# Nanobody mutations against a bacterial polymerase nucleotidyl transferase domain-containing protein

Target sequence: MSKQKILEQLKKYKEQNSFKYGINALGIFGSVARGQEKPDSDIDIFVKTETPNPFLAVHIKEDLEKLFLTHVDIVRIRENMSTYLKNRIDQEGIYVR

Starting nanobody, numbered sequentially along the chain: QVQLQESGGGLVQPGGSLRLSCAASGFAFSDYDMNWVRQAPGEGREWVSSISANAKEKYYADSVKGRFTIARDNVKNTLYLLMDSLKSDDTAVYYCARFIETFTDREPSIGSWGQGTQVTVSS

In silico complex, binder last:
Amino acid sequence: MSKQKILEQLKKYKEQNSFKYGINALGIFGSVARGQEKPDSDIDIFVKTETPNPFLAVHIKEDLEKLFLTHVDIVRIRENMSTYLKNRIDQEGIYVR
Amino acid sequence: QVQLQESGGGLVQPGGSLRLSCAASGFAFSDYDMNWVRQAPGEGREWVSSISANAKEKYYADSVKGRFTIARDNVKNTLYLLMDSLKSDDTAVYYCARFIETFTDREPSIGSWGQGTQVTVSS
Repeated sequence: MSKQKILEQLKKYKEQNSFKYGINALGIFGSVARGQEKPDSDIDIFVKTETPNPFLAVHIKEDLEKLFLTHVDIVRIRENMSTYLKNRIDQEGIYVR
Repeated sequence: QVQLQESGGGLVQPGGSLRLSCAASGFAFSDYDMNWVRQAPGEGREWVSSISANAKEKYYADSVKGRFTIARDNVKNTLYLLMDSLKSDDTAVYYCARFIETFTDREPSIGSWGQGTQVTVSS
């Protein structure tokens, strides 16, 4: 699935599920965001939620794995996250609107 | 090796209070956000509360907001949950959990769990 199709489906997912999961921001990073995805590449997703409830991230991961039919990694954005991960998302992250 | 040990559970009447503690070792406790999670009989695990590493940010599930207070002591490496106005729906095993930044598995990857402490609210 192409980068652009992933972003389009992710935008629709956010619109449909933002209230249910308290999603304030959603996007991709990693190889798909860089346009370097291979067959069977994981999709790296970052999310910001209203609360740090870890079960929300699990539900989002499960939903997106069904949507994209591939493995999805979820990273929750927060103030005290690792500097390495924050910088990767700042440098290559693509938010959906 | 991360170790988390909960204590302070017990049997209380509705309207009663309990203070749970979690002793942490094997990691730099003051660098990590911490969580309370509970599991009622026959149900899945439910997030209860979170506190940031510096204790400035505290979050509560709607079901406990106004009744429970989360706190930490970064000198003693201890996490607390003060539970007031307890009701039967609060009956559960309560777990202390360390937050992690990446979820790569089907189940929540909170990093580490304690063994839990039983809280039972009944007349």

All structures and binding changes described here are computed predictions, not measurements.

## CDR2 and CDR3 at the target's loops

Is arginine in place of the binder's Tyr59 tolerated without loss of predicted affinity? No, it drops sharply. Tyr59, in CDR2, rests against target Pro52, whereas the variant cannot be placed reliably. A flat aromatic ring probably suits proline better than a flexible, charged chain does.

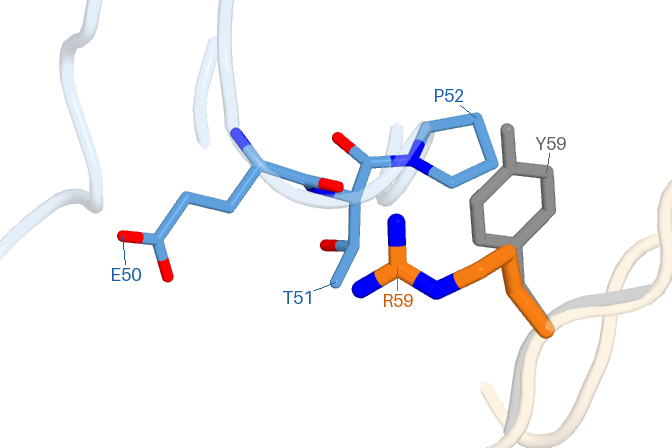
Arginine (orange) in place of Tyr59 (gray), overlaid on the parent's pose near target Glu50, Thr51 and Pro52 (blue). Only one of the repeated predictions is pictured each time, with dashes for its possible hydrogen bonds; the text goes by what most predictions agree on, which may be fewer bonds.

With glycine in place of Asp33 and arginine in place of Glu101, is the nanobody a tighter or a looser binder? Far looser, by prediction. Asp33 only grazes the target, but Glu101 forms a salt bridge with target Arg78. The variant has no dependable pose. Repulsion between arginines is plausible, though either mutation could contribute.

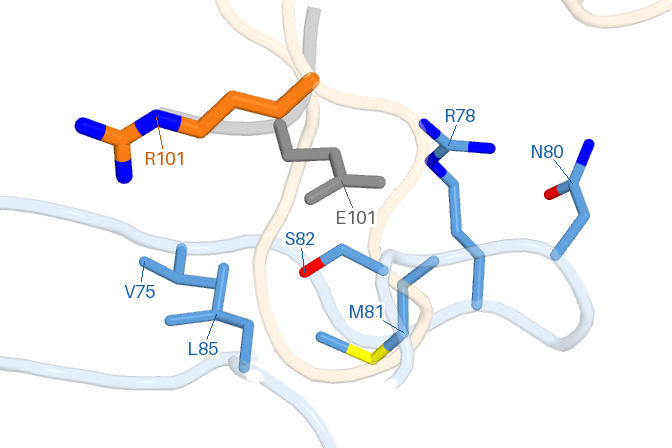
Arginine in place of Glu101, overlaid on the parent's pose near target Arg78, Met81 and Ser82.

Would tryptophan in place of Phe99 and tyrosine in place of Asp105 be preferred over the parent sequence? No, predicted binding is about equal. The pose shifts, with Trp99 lying against target Pro54 and Tyr105 brushing target Asp73. The old residues make little contact, yet the new rings bring no net benefit and are not kept.

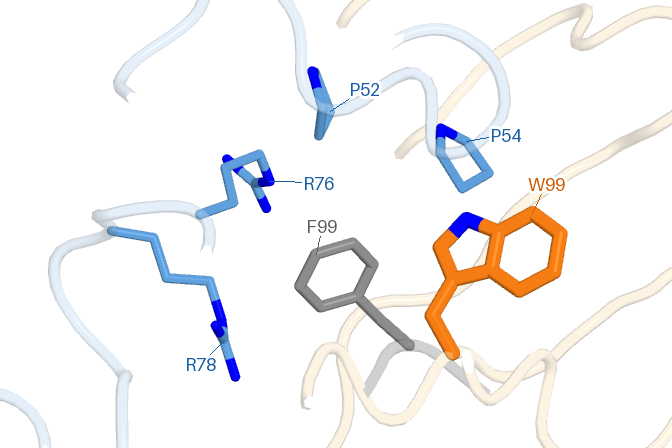
Tryptophan in place of Phe99, with target Pro52, Pro54, Arg76 and Arg78.

Are asparagine in place of Tyr59 and lysine in place of Phe103 likely to hurt the interaction? Yes, the predicted loss is large, and no reliable pose emerges. The ring against target Pro52 disappears, while Phe103 has no steady contact to lose in this parent. The step cannot separate the two effects.

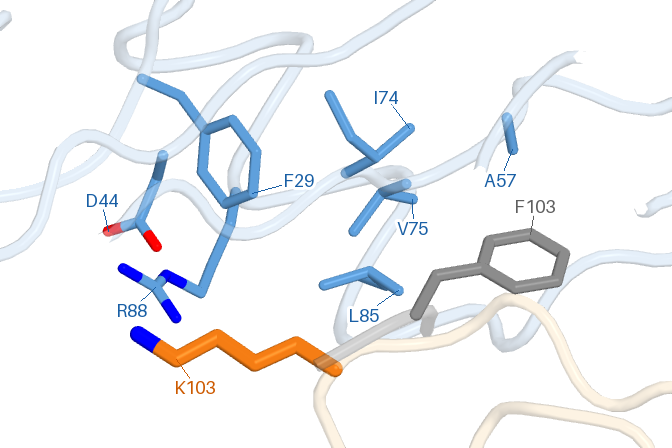
Lysine in place of Phe103, overlaid on the parent's pose near target Ala57, Ile74, Val75 and Leu85.

True or false: leucine in place of Glu101 and glutamine in place of Arg106 would boost affinity? False; predicted affinity goes down. Leucine cannot form the salt bridge to target Arg78, while Arg106 only skims target Lys61. The missing charge pair is a reasonable suspect, but the variant's placement is uncertain.

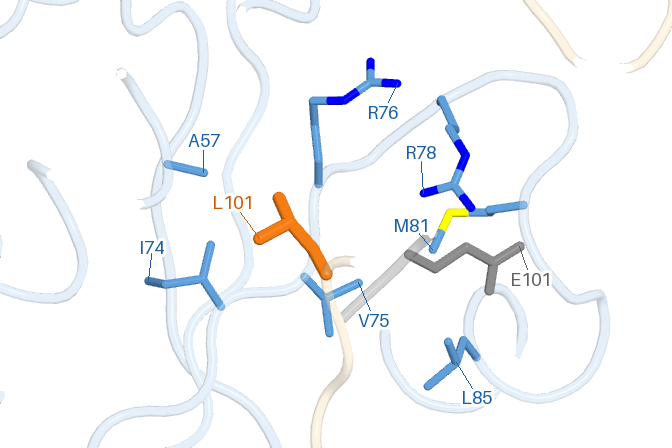
Leucine in place of Glu101, with target Arg76, Arg78, Met81 and Leu85.

True or false: with alanine in place of Tyr59, the nanobody no longer binds as well as the parent sequence? True, it is predicted to bind less well, and its pose is unresolved. Alanine adds no charge, which suggests that losing the ring against target Pro52 is costly in itself.

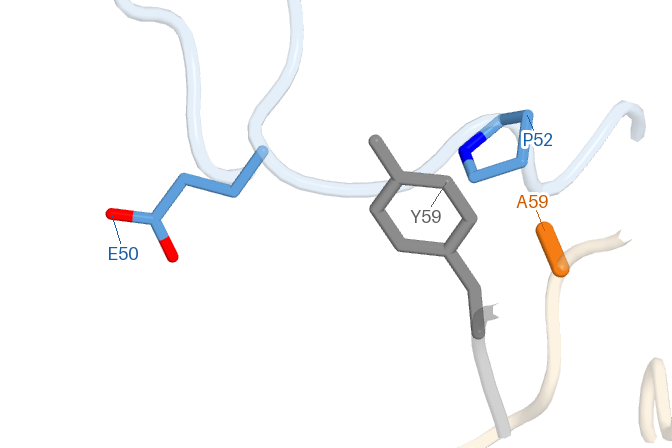
Alanine in place of Tyr59, with target Glu50 and Pro52.

## CDR3 along the target's strand

Are proline in place of Ala53 and serine in place of Thr104 tolerated? Yes, with predicted affinity about unchanged. Binder position 53 grazes target Asn80 either way, and Ser104 adds only a faint contact with target Asp73. The starting nanobody remains the parent sequence.

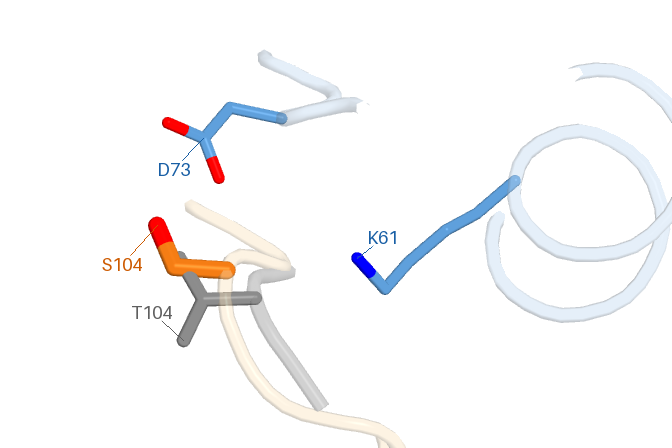
Serine in place of Thr104, with target Lys61 and Asp73.

Do isoleucine in place of Thr102 and serine in place of Thr104 make a tighter or a looser binder? Tighter, by prediction, and both enter the parent sequence. Neither threonine has a steady partner. Ile102 now meets target Leu85, while Ser104 hydrogen bonds to target Asp73 and, through its backbone, to target Lys61. Since Ser104 brings no gain alongside Pro53, the hydrophobic isoleucine probably matters, alone or together with the serine.

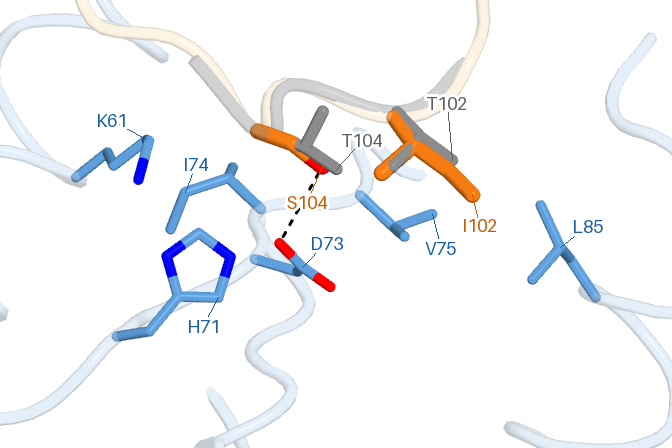
Isoleucine in place of Thr102 and serine in place of Thr104, with target Lys61, Asp73, Val75 and Leu85.

Would arginine in place of Phe103 be preferred for engaging the target? No, the parent is predicted to bind far better. In this parent, Phe103 nestles against target Pro54 and Ala57 and shares a backbone hydrogen bond with target Ile74. Arginine merely brushes target Asp73, apparently a poor match for the nonpolar patch. Binder Asp33 also loses a salt bridge to target Arg78, and binder Ile110 leaves target Pro54.

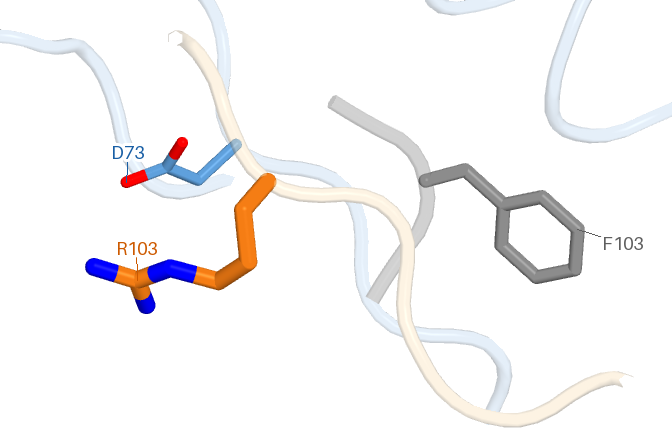
Arginine in place of Phe103 near target Asp73, with the parent overlaid on the new pose.

Is the interaction likely to suffer with proline in place of Phe103 and arginine in place of Asp105? Yes, modelled binding weakens. Neither new residue holds a steady contact. Proline lacks both the aromatic ring and a backbone NH, which may explain the lost packing and strand pairing. Binder Trp113 gains contact with target Phe55, but Ile110 again leaves target Pro54.

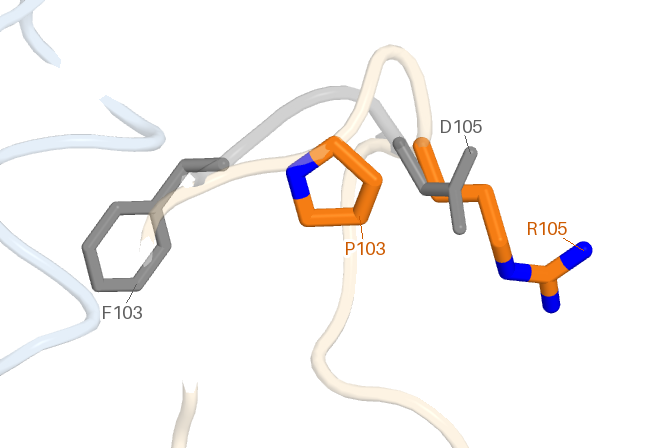
Proline in place of Phe103 and arginine in place of Asp105, with the parent overlaid on the new pose and no target residue close enough to draw.

True or false: glycine in place of Ile102 and threonine in place of Pro108 would raise affinity? False; computed affinity falls. Glycine has no side chain to press against target Leu85, and binder position 108 trades a glancing contact with target Val58 for others with Ala57 and Ile74. The pose shifts and Ile110 loses target Pro54, perhaps because both mutations loosen the loop.

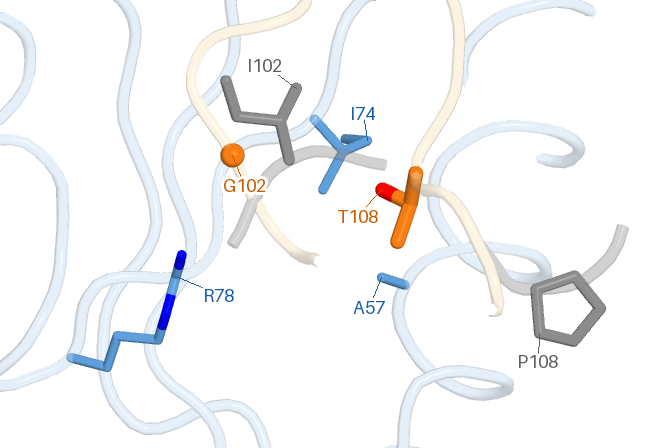
Glycine in place of Ile102 and threonine in place of Pro108 near target Ala57, Ile74 and Arg78, with the parent overlaid on the new pose.

## Around target Arg78 and the neighboring helices

True or false: with aspartate in place of Ile100, the nanobody binds less well than the parent sequence? False; it is predicted to bind far better, and Asp100 is carried forward. Neither residue steadily touches the target, so direct contacts do not explain the gain. Elsewhere, binder Asp31 and Asp33 gain hydrogen bonds to target Asn80, and Ile102 reaches target Val75, suggesting that the loops settle differently.

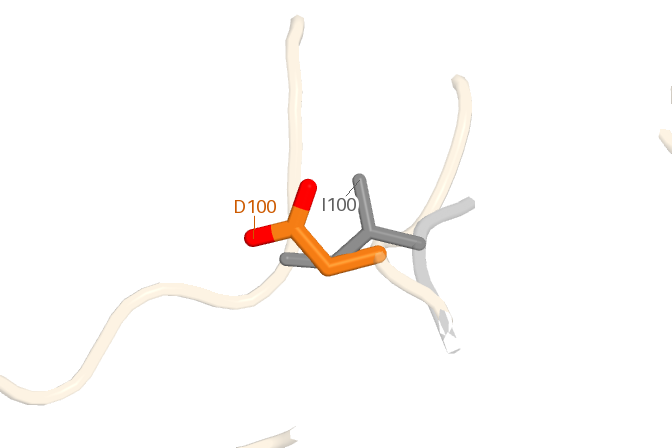
Aspartate in place of Ile100, with no target residue close enough to draw.

Are aspartate in place of Glu101 and histidine in place of Ser104 tolerated? Yes, predicted affinity even improves, and both join the parent sequence. Asp101 keeps the salt bridge to target Arg78 and the packing against Met81 and Leu85. It gives up one of two hydrogen bonds to target Ser82 but pairs backbone to backbone with target Arg76.

His104 retains the backbone bond to target Lys61, adds one to target His71, and both lies against and hydrogen bonds to target Asp73. Binder Asp100 and Phe103 gain contacts too. The shorter acid may draw the loop toward the strand, though neither mutation is tested alone.

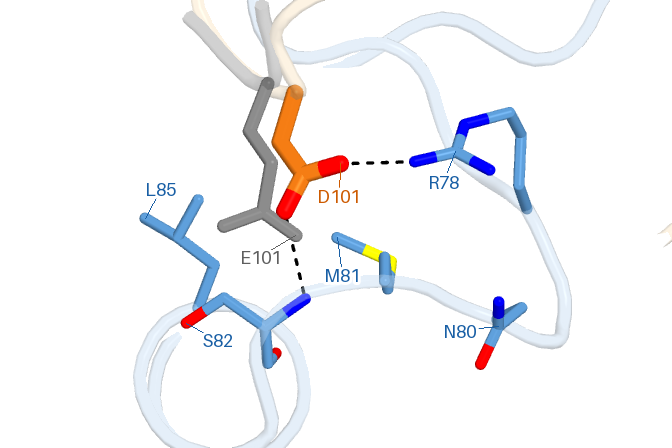
Aspartate in place of Glu101, with target Arg78, Met81, Ser82 and Leu85.

With glutamate in place of Phe103 and tryptophan in place of Ile110, is binding tighter or looser? Much looser, as modelled. Phe103 contacts target Pro54, Ala57, Val58, Ile74 and Arg76, and Ile110 covers target Pro54 and Phe55. Neither replacement keeps a steady contact, and binder Asp101 and Ile102 lose some of theirs. Charge on a largely nonpolar patch, excess bulk or both could be responsible.

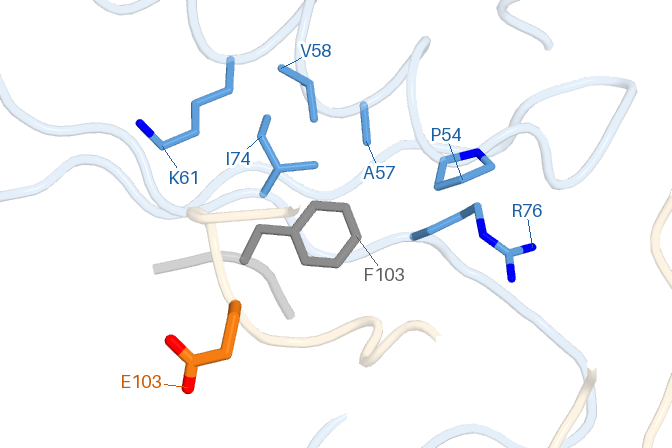
Glutamate in place of Phe103, with target Pro54, Ala57, Val58, Ile74 and Arg76.

Would valine in place of Tyr59 and methionine in place of Asp101 be preferred over the parent sequence? No, the parent is expected to bind far better. The variant, which has no trustworthy pose, lacks both the ring against target Pro52 and the acid facing target Arg78. Their shares of the loss are unknown.

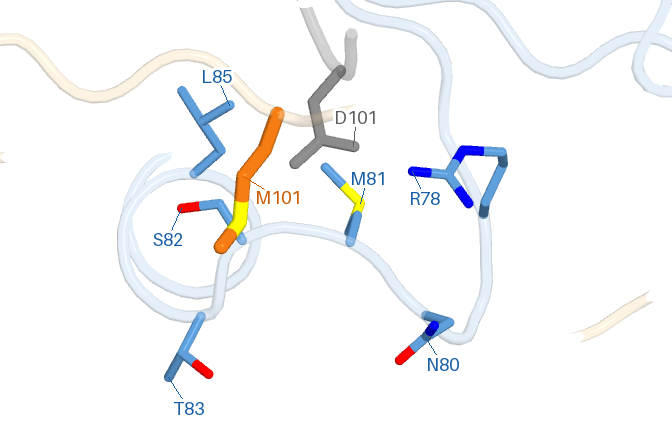
Methionine in place of Asp101, overlaid on the parent's pose near target Arg78, Met81 and Ser82.

Is threonine in place of Ile102 likely to hurt the interaction? Yes, predicted binding falls steeply. Threonine still touches target Val75 but loses Leu85. Binder Asp100 and Phe103 also let go of target Arg76, and Phe103 of target Val58. This single mutation suggests that the larger, nonpolar isoleucine helps seat its neighbors.

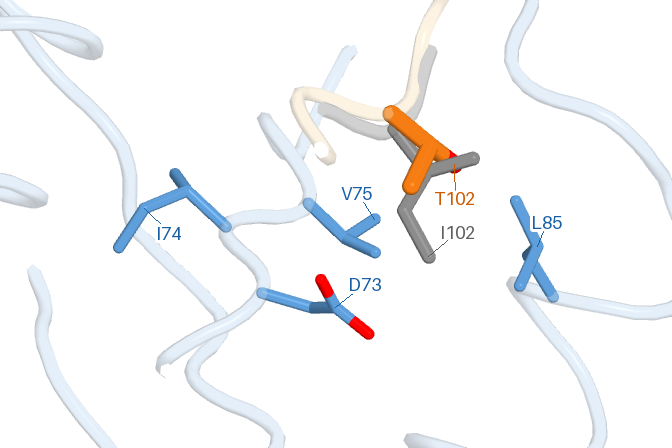
Threonine in place of Ile102, with target Asp73, Ile74, Val75 and Leu85.

## The interface as a whole

The best predicted design carries Asp100, Asp101, Ile102 and His104: QVQLQESGGGLVQPGGSLRLSCAASGFAFSDYDMNWVRQAPGEGREWVSSISANAKEKYYADSVKGRFTIARDNVKNTLYLLMDSLKSDDTAVYYCARFDDIFHDREPSIGSWGQGTQVTVSS

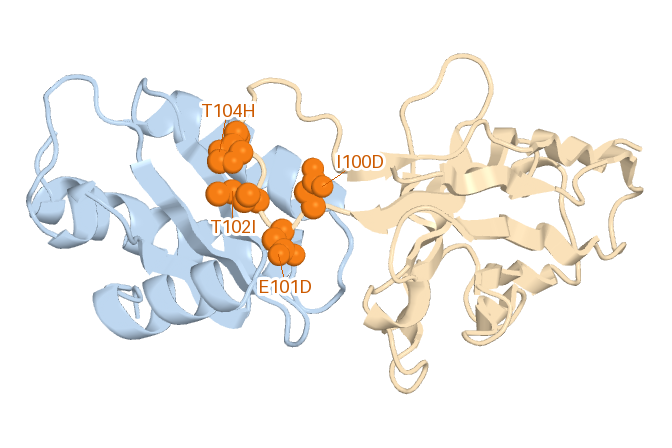
The final complex, with the target pale blue, the binder pale orange and side chains that differ from the start as orange spheres.

The predictions favor a CDR3 whose backbone pairs with the target strand at Ile74 and Arg76. Along it, they favor an acid at binder position 101 for target Arg78, a branched hydrophobic residue at 102 for target Val75 and Leu85, and phenylalanine at 103 for the patch around target Pro54 and Ala57. Aspartate at 100 appears to help indirectly, and histidine at 104, facing target Asp73, is favored together with Asp101.

Outside that loop, they favor tyrosine at binder position 59 against target Pro52. Framework Val37, Arg45 and Trp47 join CDR3's Ile110 around target Phe55, although those framework positions go untested. The changes to avoid, by prediction, are removing the ring at 59, losing the acid at 101, shrinking the side chain at 102, and putting a charge or proline at 103.